The target is a cupin domain-containing protein from unclassified Halobacteriales.

Target sequence, possibly one domain of the protein: MSEQASTPQIRRVEDIEYESVGAADGMEKGVLVGEEHGAPNLAIRRFTLAPGGSVPRHTNEIEHEQYVLEGEYVVGIDDTEYTVSAGDTLHIPAGVVHWYRNEGDEQGAFLCAVPTGDDEIKLVE

Starting minibinder sequence: QRTLTEADIAAMSPEQRAIIERARRLAEKQGMSPERKQRFLNNIFNAMEEYGPKEGIREAFNAV

Predicted complex (target, then binder):
């Protein structure tokens, strides 16, 4: 874990660049603030998930903490599917299989907080 | 962005090939349409070509 000194940052909404999540269908990611902006321990990302969009089953070596901003969609965690909606908070433990599916007709969106540093992601059949 | 070909498969390391085969099985288990499956596999392949097998998977999922 890095112990570098940090400089205050204000990241303006219009300066956030979004990019497609290649393993997903219909998902975009914006790094709101993270290591590349001088945040040594945590990154906050915003994801959008289009109607009909999905993310296949996978694991991360890092934990995820999420806050749902928009919409209503399905999150699979381990062997259980949960329907989540705006205002919900969820925790995905490190190493636990998860996936996403937006079966609705409105965009989903969530904030996602993760530790900085290395992560290994594995596809899970 | 390139479409995965037989020549690409033949040129892969064993590690990369194992990842592509796992991705193919996952796509089938999840019932992806042929078009969506092709896009998924191409995206995994292109990420691995750019960053290597481990880093490519990480980049393709964007830590989601």
């Amino acid at each position: 874990m890095s112990e570098q000194a940090s400089t205050p940052q204000i990241r303006r909404v219009e300066d956030i660049e979004y990019e497609s999540v290649g393993a997903a269908d219909g998902m975009e990611k914006g790094v709101l603030v993270g290591e590349e902006h001088g945040a040594p321990n945590l990154a906050i990302r915003r994801f959008t998930l289009a109607p009909g969009g999905s993310v296949p089953r996978h694991t991360n070596e890092i934990e995820h903490e999420q806050y749902v901003l928009e919409g209503e969609y399905v999150v699979g965690i381990d062997d259980t599917e949960y329907t989540v909606s705006a205002g919900d908070t969820l925790h995905i433990p490190a190493g636990v299989v998860h996936w996403y599916r937006n079966e609705g007709d409105e965009q989903g969106a969530f904030l996602c907080a993760v530790p900085t540093g290395d992560d290994e992601i594995k596809l899970v059949e | 962005q390139r479409t995965l070909t037989e020549a690409d498969i033949a040129a892969m390391s064993p590690e990369q090939r194992a990842i592509i085969e796992r991705a193919r099985r996952l796509a089938e288990k999840q019932g992806m349409s042929p078009e969506r499956k092709q896009r998924f596999l191409n995206n995994i392949f292109n990420a691995m070509e750019e960053y290597g097998p481990k880093e490519g998977i990480r980049e393709a999922f964007n830590a989601v």

All the structures and binding outcomes here come from computation, and none has been measured.

Q: What happens when the binder carries lysine in place of both Arg25 and Ala60?

A: In the starting design, Arg25 in helix 2 forms a salt bridge with the target's Glu125. Ala60 in helix 4 makes backbone-to-backbone hydrogen bonds with the target's Gly22 and Ala23. The pair is predicted to be deleterious, and the starting design stays. The variant has no reliable pose to inspect. A long lysine may crowd the close approach of two backbones, though either mutation could be responsible.

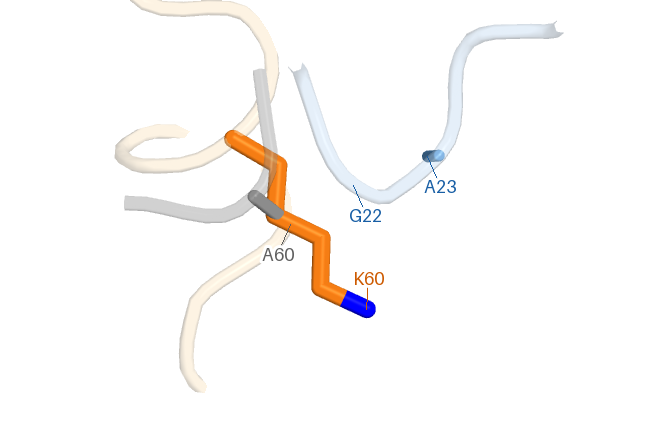
Lysine (orange) in place of Ala60 (gray), with the target's Gly22 and Ala23 in blue. Here and below, any dashes link polar atoms that lie close in one sampled model; the discussion ignores those that don't recur across predictions.

Q: How does the binder fare with glycine in place of Gln30?

A: Gln30, in helix 2, rests against the target's Pro56 and hydrogen-bonds to the backbone of Arg57. The mutation is predicted to be neutral and is not kept. Gly30 makes no lasting contact, and the binder's Lys29 loses its packing with the target's Glu125. These contacts seem to contribute little, perhaps because exposed polar groups can bond to water about as well.

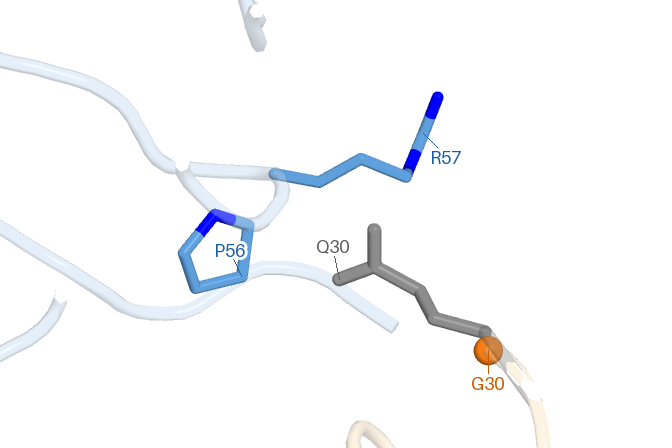
Glycine in place of Gln30, with the target's Pro56 and Arg57.

Q: What about phenylalanine in place of the binder's Arg36?

A: This helix 3 arginine forms a salt bridge with the target's Asp25 and a hydrogen bond with Ser54. The swap is expected to enhance affinity, making this the best design so far. Phe36 gives up both bonds and lies against the target's Ala24 and Asp25. Elsewhere, the binder's Phe40 gains contact with the target's Leu123, while its Val64 loses a backbone hydrogen bond to Tyr100. A rigid ring covering this target loop may be worth more than a flexible side chain's polar bonds.

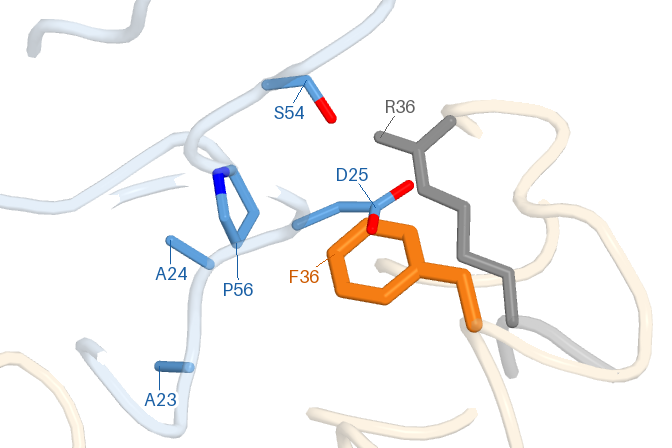
Phenylalanine in place of Arg36, with the target's Ala23, Ala24, Asp25, Ser54 and Pro56.

Q: What comes of lysine in place of Arg25 together with phenylalanine in place of Leu26?

A: The binder's Arg25 pairs with the target's Glu125, and its neighbor Leu26 nestles against Pro56, Arg57 and Leu123. This variant is predicted to be deleterious and is dropped. Its placement on the target is uncertain. The ring may be too bulky for the leucine's space, or lysine may hold the glutamate less well than arginine's broad charged group. Both variants with Lys25 fare worse, but neither tests it alone.

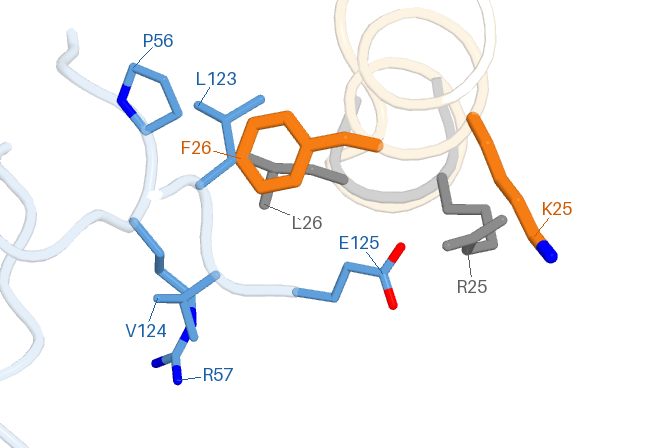
Phenylalanine in place of Leu26 and lysine in place of Arg25, with the target's Pro56, Arg57, Leu123 and Glu125.

Q: Suppose the binder has asparagine in place of Lys29 and leucine in place of Phe36?

A: Lys29 leans on the target's Glu125, and Phe36 covers Ala24 and Asp25. Together the mutations are expected to reduce affinity, so neither is kept. Asn29 only grazes Glu125, and Leu36 touches Asp25 but not Ala24. The binder's Phe40 also loses the target's Leu123, although its Arg58 gains packing with Asp119 and its Val64 recovers the bond to Tyr100. Both new side chains are smaller, so lost reach is a plausible cause at either site.

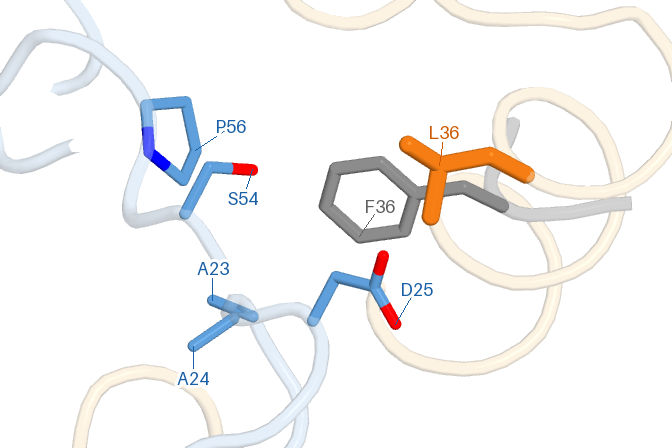
Leucine in place of Phe36, with the target's Ala23, Ala24, Asp25, Ser54 and Pro56.

Q: What is the effect of valine in place of Phe61 and isoleucine in place of Val64?

A: The binder's Phe61, in helix 4, sits among the target's Ala23, Val55, Pro56, His58, Ile121 and Leu123. Its last residue, Val64, only brushes the target's Asn60 in this design. The combination is predicted to be deleterious and is set aside. Val61 retains Ala23, Ile121 and Leu123, while Ile64 takes over Val55 and His58. The binder shifts, its Arg22 and Arg25 lose their packing at the target's C-terminal end, and new contacts form through Gln30 and Phe36. Valine probably underfills the ring's pocket, though the isoleucine may also drive the movement.

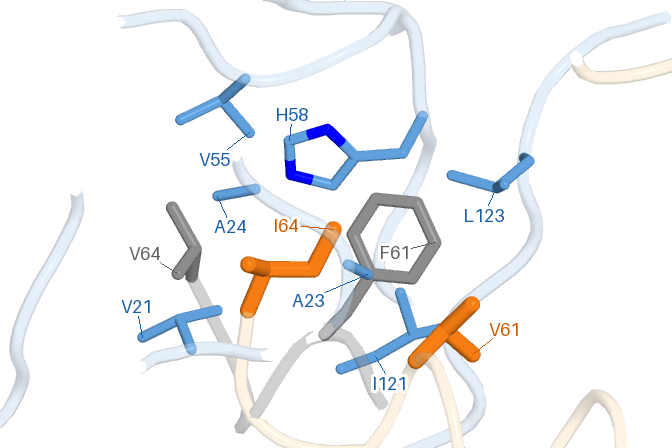
Valine in place of Phe61 and isoleucine in place of Val64, with target residues including Ala23, Val55, His58, Ile121 and Leu123.

Q: And glutamine in place of the binder's Phe36, on its own?

A: The ring lies across the target's Ala24 and Asp25. Replacing it is expected to reduce affinity, and Phe36 stays. No dependable pose emerges for the variant. Since nothing else changes, this is direct evidence about the position: a flexible amide seems a poor substitute for a broad, nonpolar face.

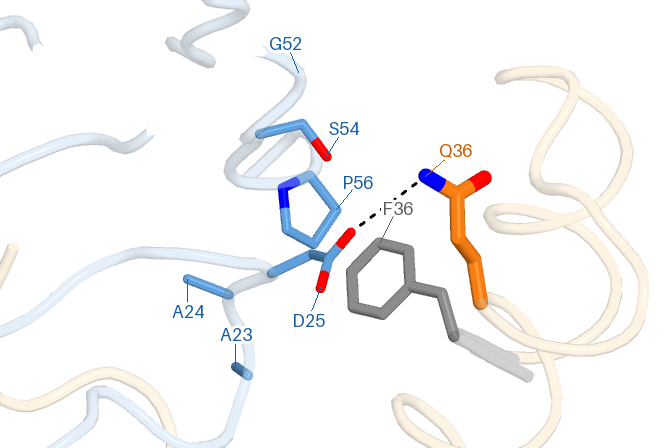
Glutamine in place of Phe36, with target residues including Ala23, Ala24, Asp25 and Pro56.

Q: How do methionine in place of Phe36 and arginine in place of Lys54 play out?

A: The binder's Phe36 contacts the target's Ala24 and Asp25, while Lys54 in helix 4 rests on Glu120. The variant is predicted to be strongly deleterious and is discarded. Its pose is too uncertain to read. Methionine is hydrophobic but neither flat nor rigid, which may matter here, although Arg54 could account for some or all of the loss.

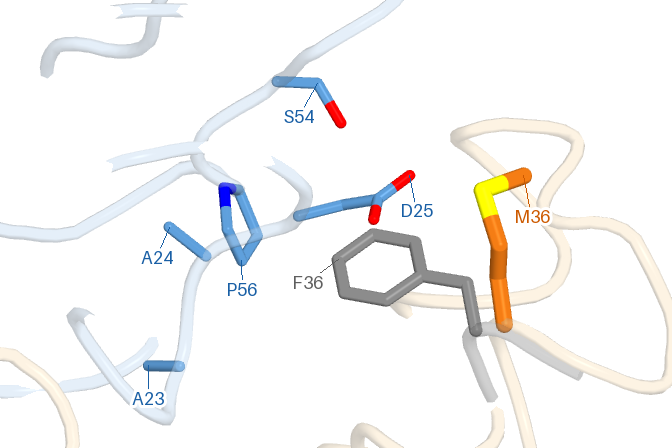
Methionine in place of Phe36, with the target's Ala23, Ala24, Asp25, Ser54 and Pro56.

Q: What if helix 2 has lysine in place of Arg22 and arginine in place of Lys29?

A: The binder's Arg22 lies along the target's Leu123 and Glu125, and its Lys29 also touches Glu125. This exchange is predicted to be beneficial and becomes the best design so far. Lys22 keeps the same partners. Arg29 adds a hydrogen bond to the backbone of Glu125 and packs against the target's Arg57, despite their like charges. The binder's Arg58 also picks up the target's Ile121. Arginine's reach and extra hydrogen-bond donors may outweigh the repulsion, but the two mutations are not tested separately.

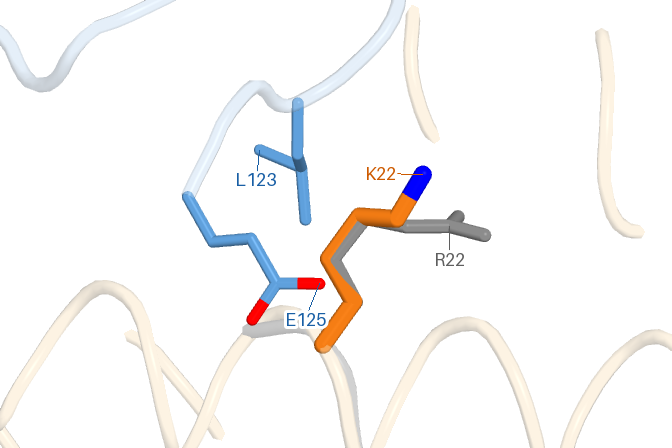
Lysine in place of Arg22, with the target's Leu123 and Glu125.

Q: What follows from asparagine in place of Phe40 and histidine in place of Ala63?

A: The binder's Phe40, in helix 3, meets the target's Ala23 and Pro56. Ala63, in the binder's tail, hydrogen-bonds through its backbone to the target's Arg45. The mutations are expected to reduce affinity sharply, and both are dropped. The variant cannot be placed with confidence. Asparagine may leave a nonpolar patch uncovered, histidine may crowd the tail, or both.

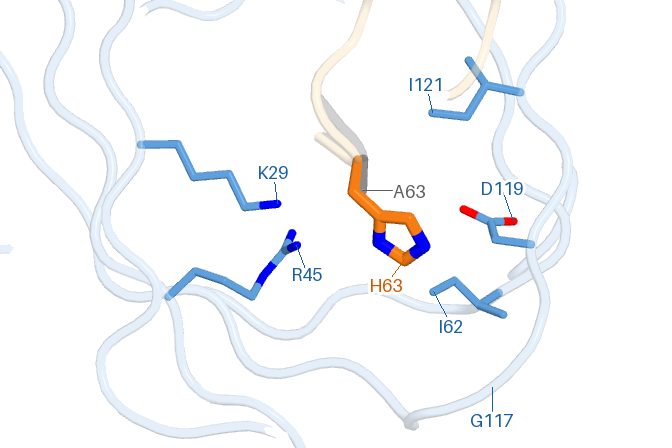
Histidine in place of Ala63, with target residues including Lys29, Arg45 and Ile121.

Q: Where do asparagine in place of Phe36 and arginine in place of Ile57 leave the binder?

A: Phe36 now spans the target's Ala23, Ala24 and Asp25, and Ile57 in helix 4 presses on Ile121. The predicted effect is strongly deleterious, so the best design so far is unchanged. There is no trustworthy pose. Each mutation puts a polar or charged group where a hydrophobic one sat, so either could undo the packing.

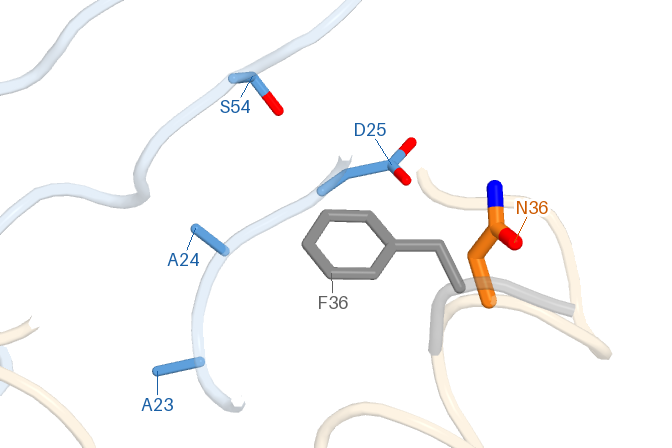
Asparagine in place of Phe36, with the variant laid onto the earlier design's pose beside the target's Ala23, Ala24, Asp25 and Ser54.

Q: What does glutamine in place of the binder's Ala11 do?

A: Ala11 sits in helix 1 and has no persistent contact with the target. The mutation is predicted to be neutral and is not adopted. Gln11 makes no steady contact either, and both residues suit a helix, which probably explains the indifference.

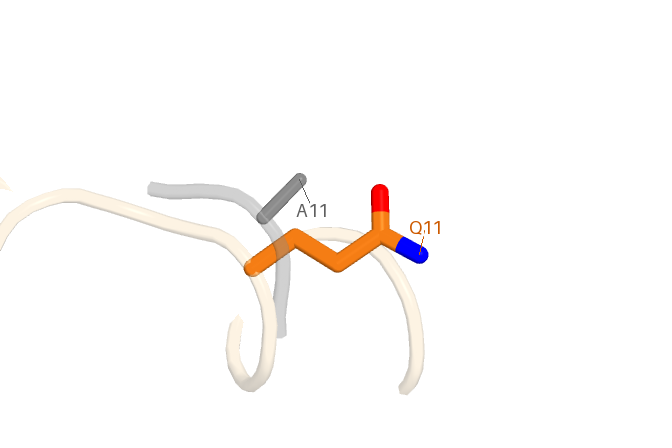
Glutamine in place of Ala11, with no target residue near enough to draw.

Q: How about glycine in place of the binder's Ala63?

A: Ala63 engages the target's Arg45 through a backbone hydrogen bond. The mutation is expected to enhance affinity and is carried forward. Gly63 keeps that bond, and the differences appear next door. The binder's Val64 leaves the target's Val21, packs against Val55 and gains backbone hydrogen bonds to His58 and Asn60. Glycine allows backbone angles that alanine disfavors, which may let the tail settle into the site.

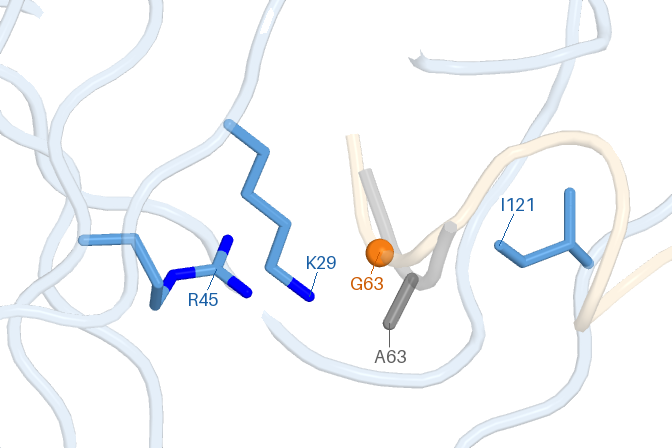
Glycine in place of Ala63, with the target's Lys29, Arg45 and Ile121.

Q: What is the result of lysine in place of the binder's Arg58?

A: Arg58, in helix 4, donates a hydrogen bond to the backbone of the target's Asp119. Here the prediction is neutral, and arginine stays. Lys58 packs against Asp119 instead. The binder's Phe40 gains the target's Leu123, while its Val64 loses Val55. Either long, positive side chain seems adequate beside this acidic stretch.

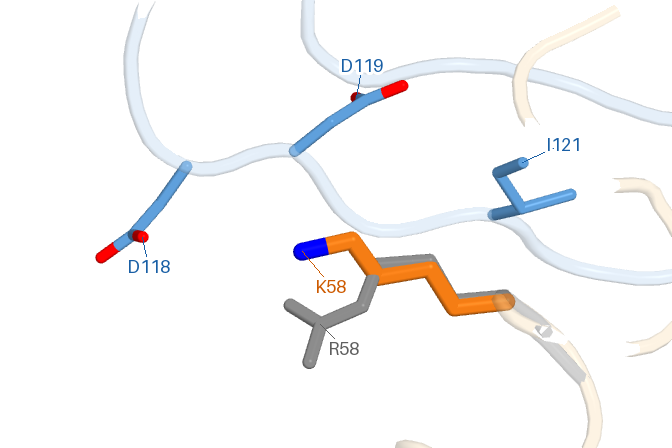
Lysine in place of Arg58, with the target's Asp118, Asp119 and Ile121.

Q: What happens with alanine in place of Gln16 and valine in place of Ile57?

A: The binder's Gln16, in helix 2, has no steady target partner, while Ile57 contacts the target's Ile121. The pair is predicted to be beneficial, and both mutations are kept. Ala16 likewise makes no lasting contact, and Val57 still meets Ile121. The binder's Phe40 and Ile44 gain packing with the target's Leu123, while its Val64 loses Val55. The smaller valine may let helix 3 settle closer, or alanine may steady helix 2; this variant cannot distinguish the two.

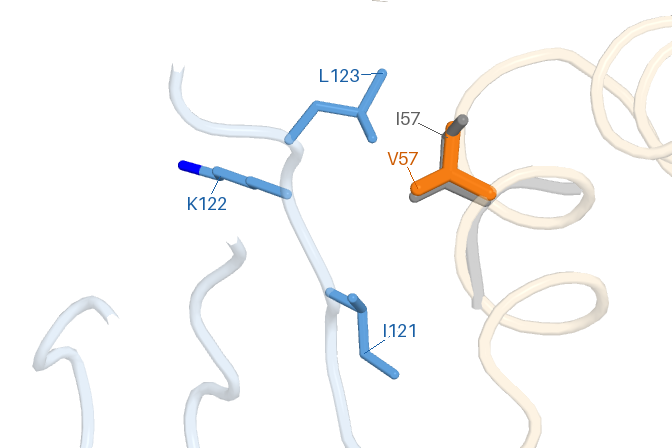
Valine in place of Ile57, with the target's Ile121, Lys122 and Leu123.

Q: What about alanine in place of Asp8 and lysine in place of Glu28?

A: Neither of these binder residues, in helices 1 and 2, holds a contact with the target. The variant is predicted to be neutral and is not kept. The new side chains make no steady contacts either, so added positive charge away from the interface appears to do little.

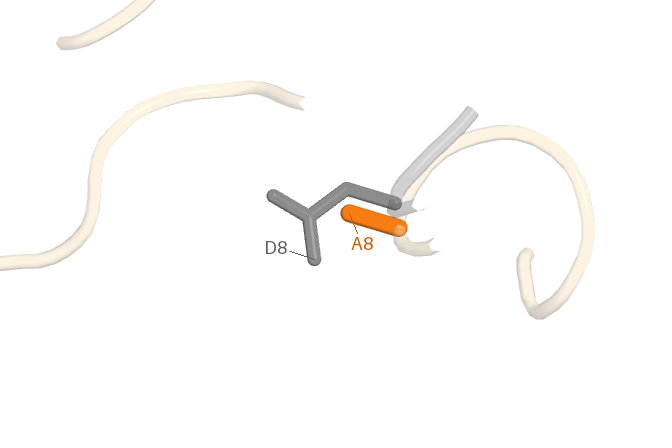
Alanine in place of Asp8, with no target residue near enough to draw.

The best design overall carries Ala16, Lys22, Arg29, Phe36, Val57 and Gly63. It is expected to have much higher affinity than the starting design, and its interface is modelled with confidence.

Final sequence: QRTLTEADIAAMSPEARAIIEKARRLAERQGMSPEFKQRFLNNIFNAMEEYGPKEGVREAFNGV

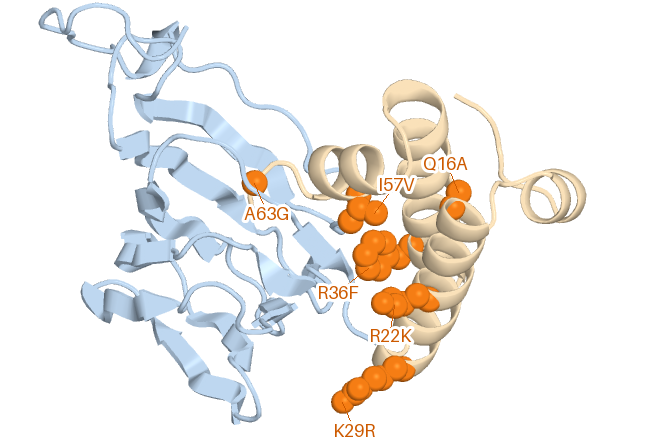
The final complex, with the target in pale blue, the binder in pale orange and the side chains that differ from the start as orange spheres.

For this target, the predictions favor aromatic packing supported by backbone hydrogen bonds. The clearest case is binder position 36, where phenylalanine over the target's Ala23 to Asp25 outperforms arginine and glutamine. Phe40 and Phe61 cover the nonpolar surface around the target's Ala23, Pro56 and Leu123, and a modest hydrophobic residue at binder position 57 suits Ile121.

At the binder's C-terminal end, the favored arrangement is a small Ala60 against the target's Gly22 and Ala23, followed by a flexible Gly63, with Val64 among the target's Met27, Phe47 and Tyr100. Long, positive side chains at binder positions 22, 25 and 29 surround the target's Glu125, with Leu26 packed alongside. Binder positions 8, 11, 28 and 30 tolerate the changes tried, and position 58 accepts lysine or arginine.

The predictions argue against replacing the interface rings with smaller or polar residues, putting a charge at binder position 57, or adding bulk at positions 26, 60 and 63. Apart from position 36, those cautions rest on paired mutations, so they are less certain for any one site.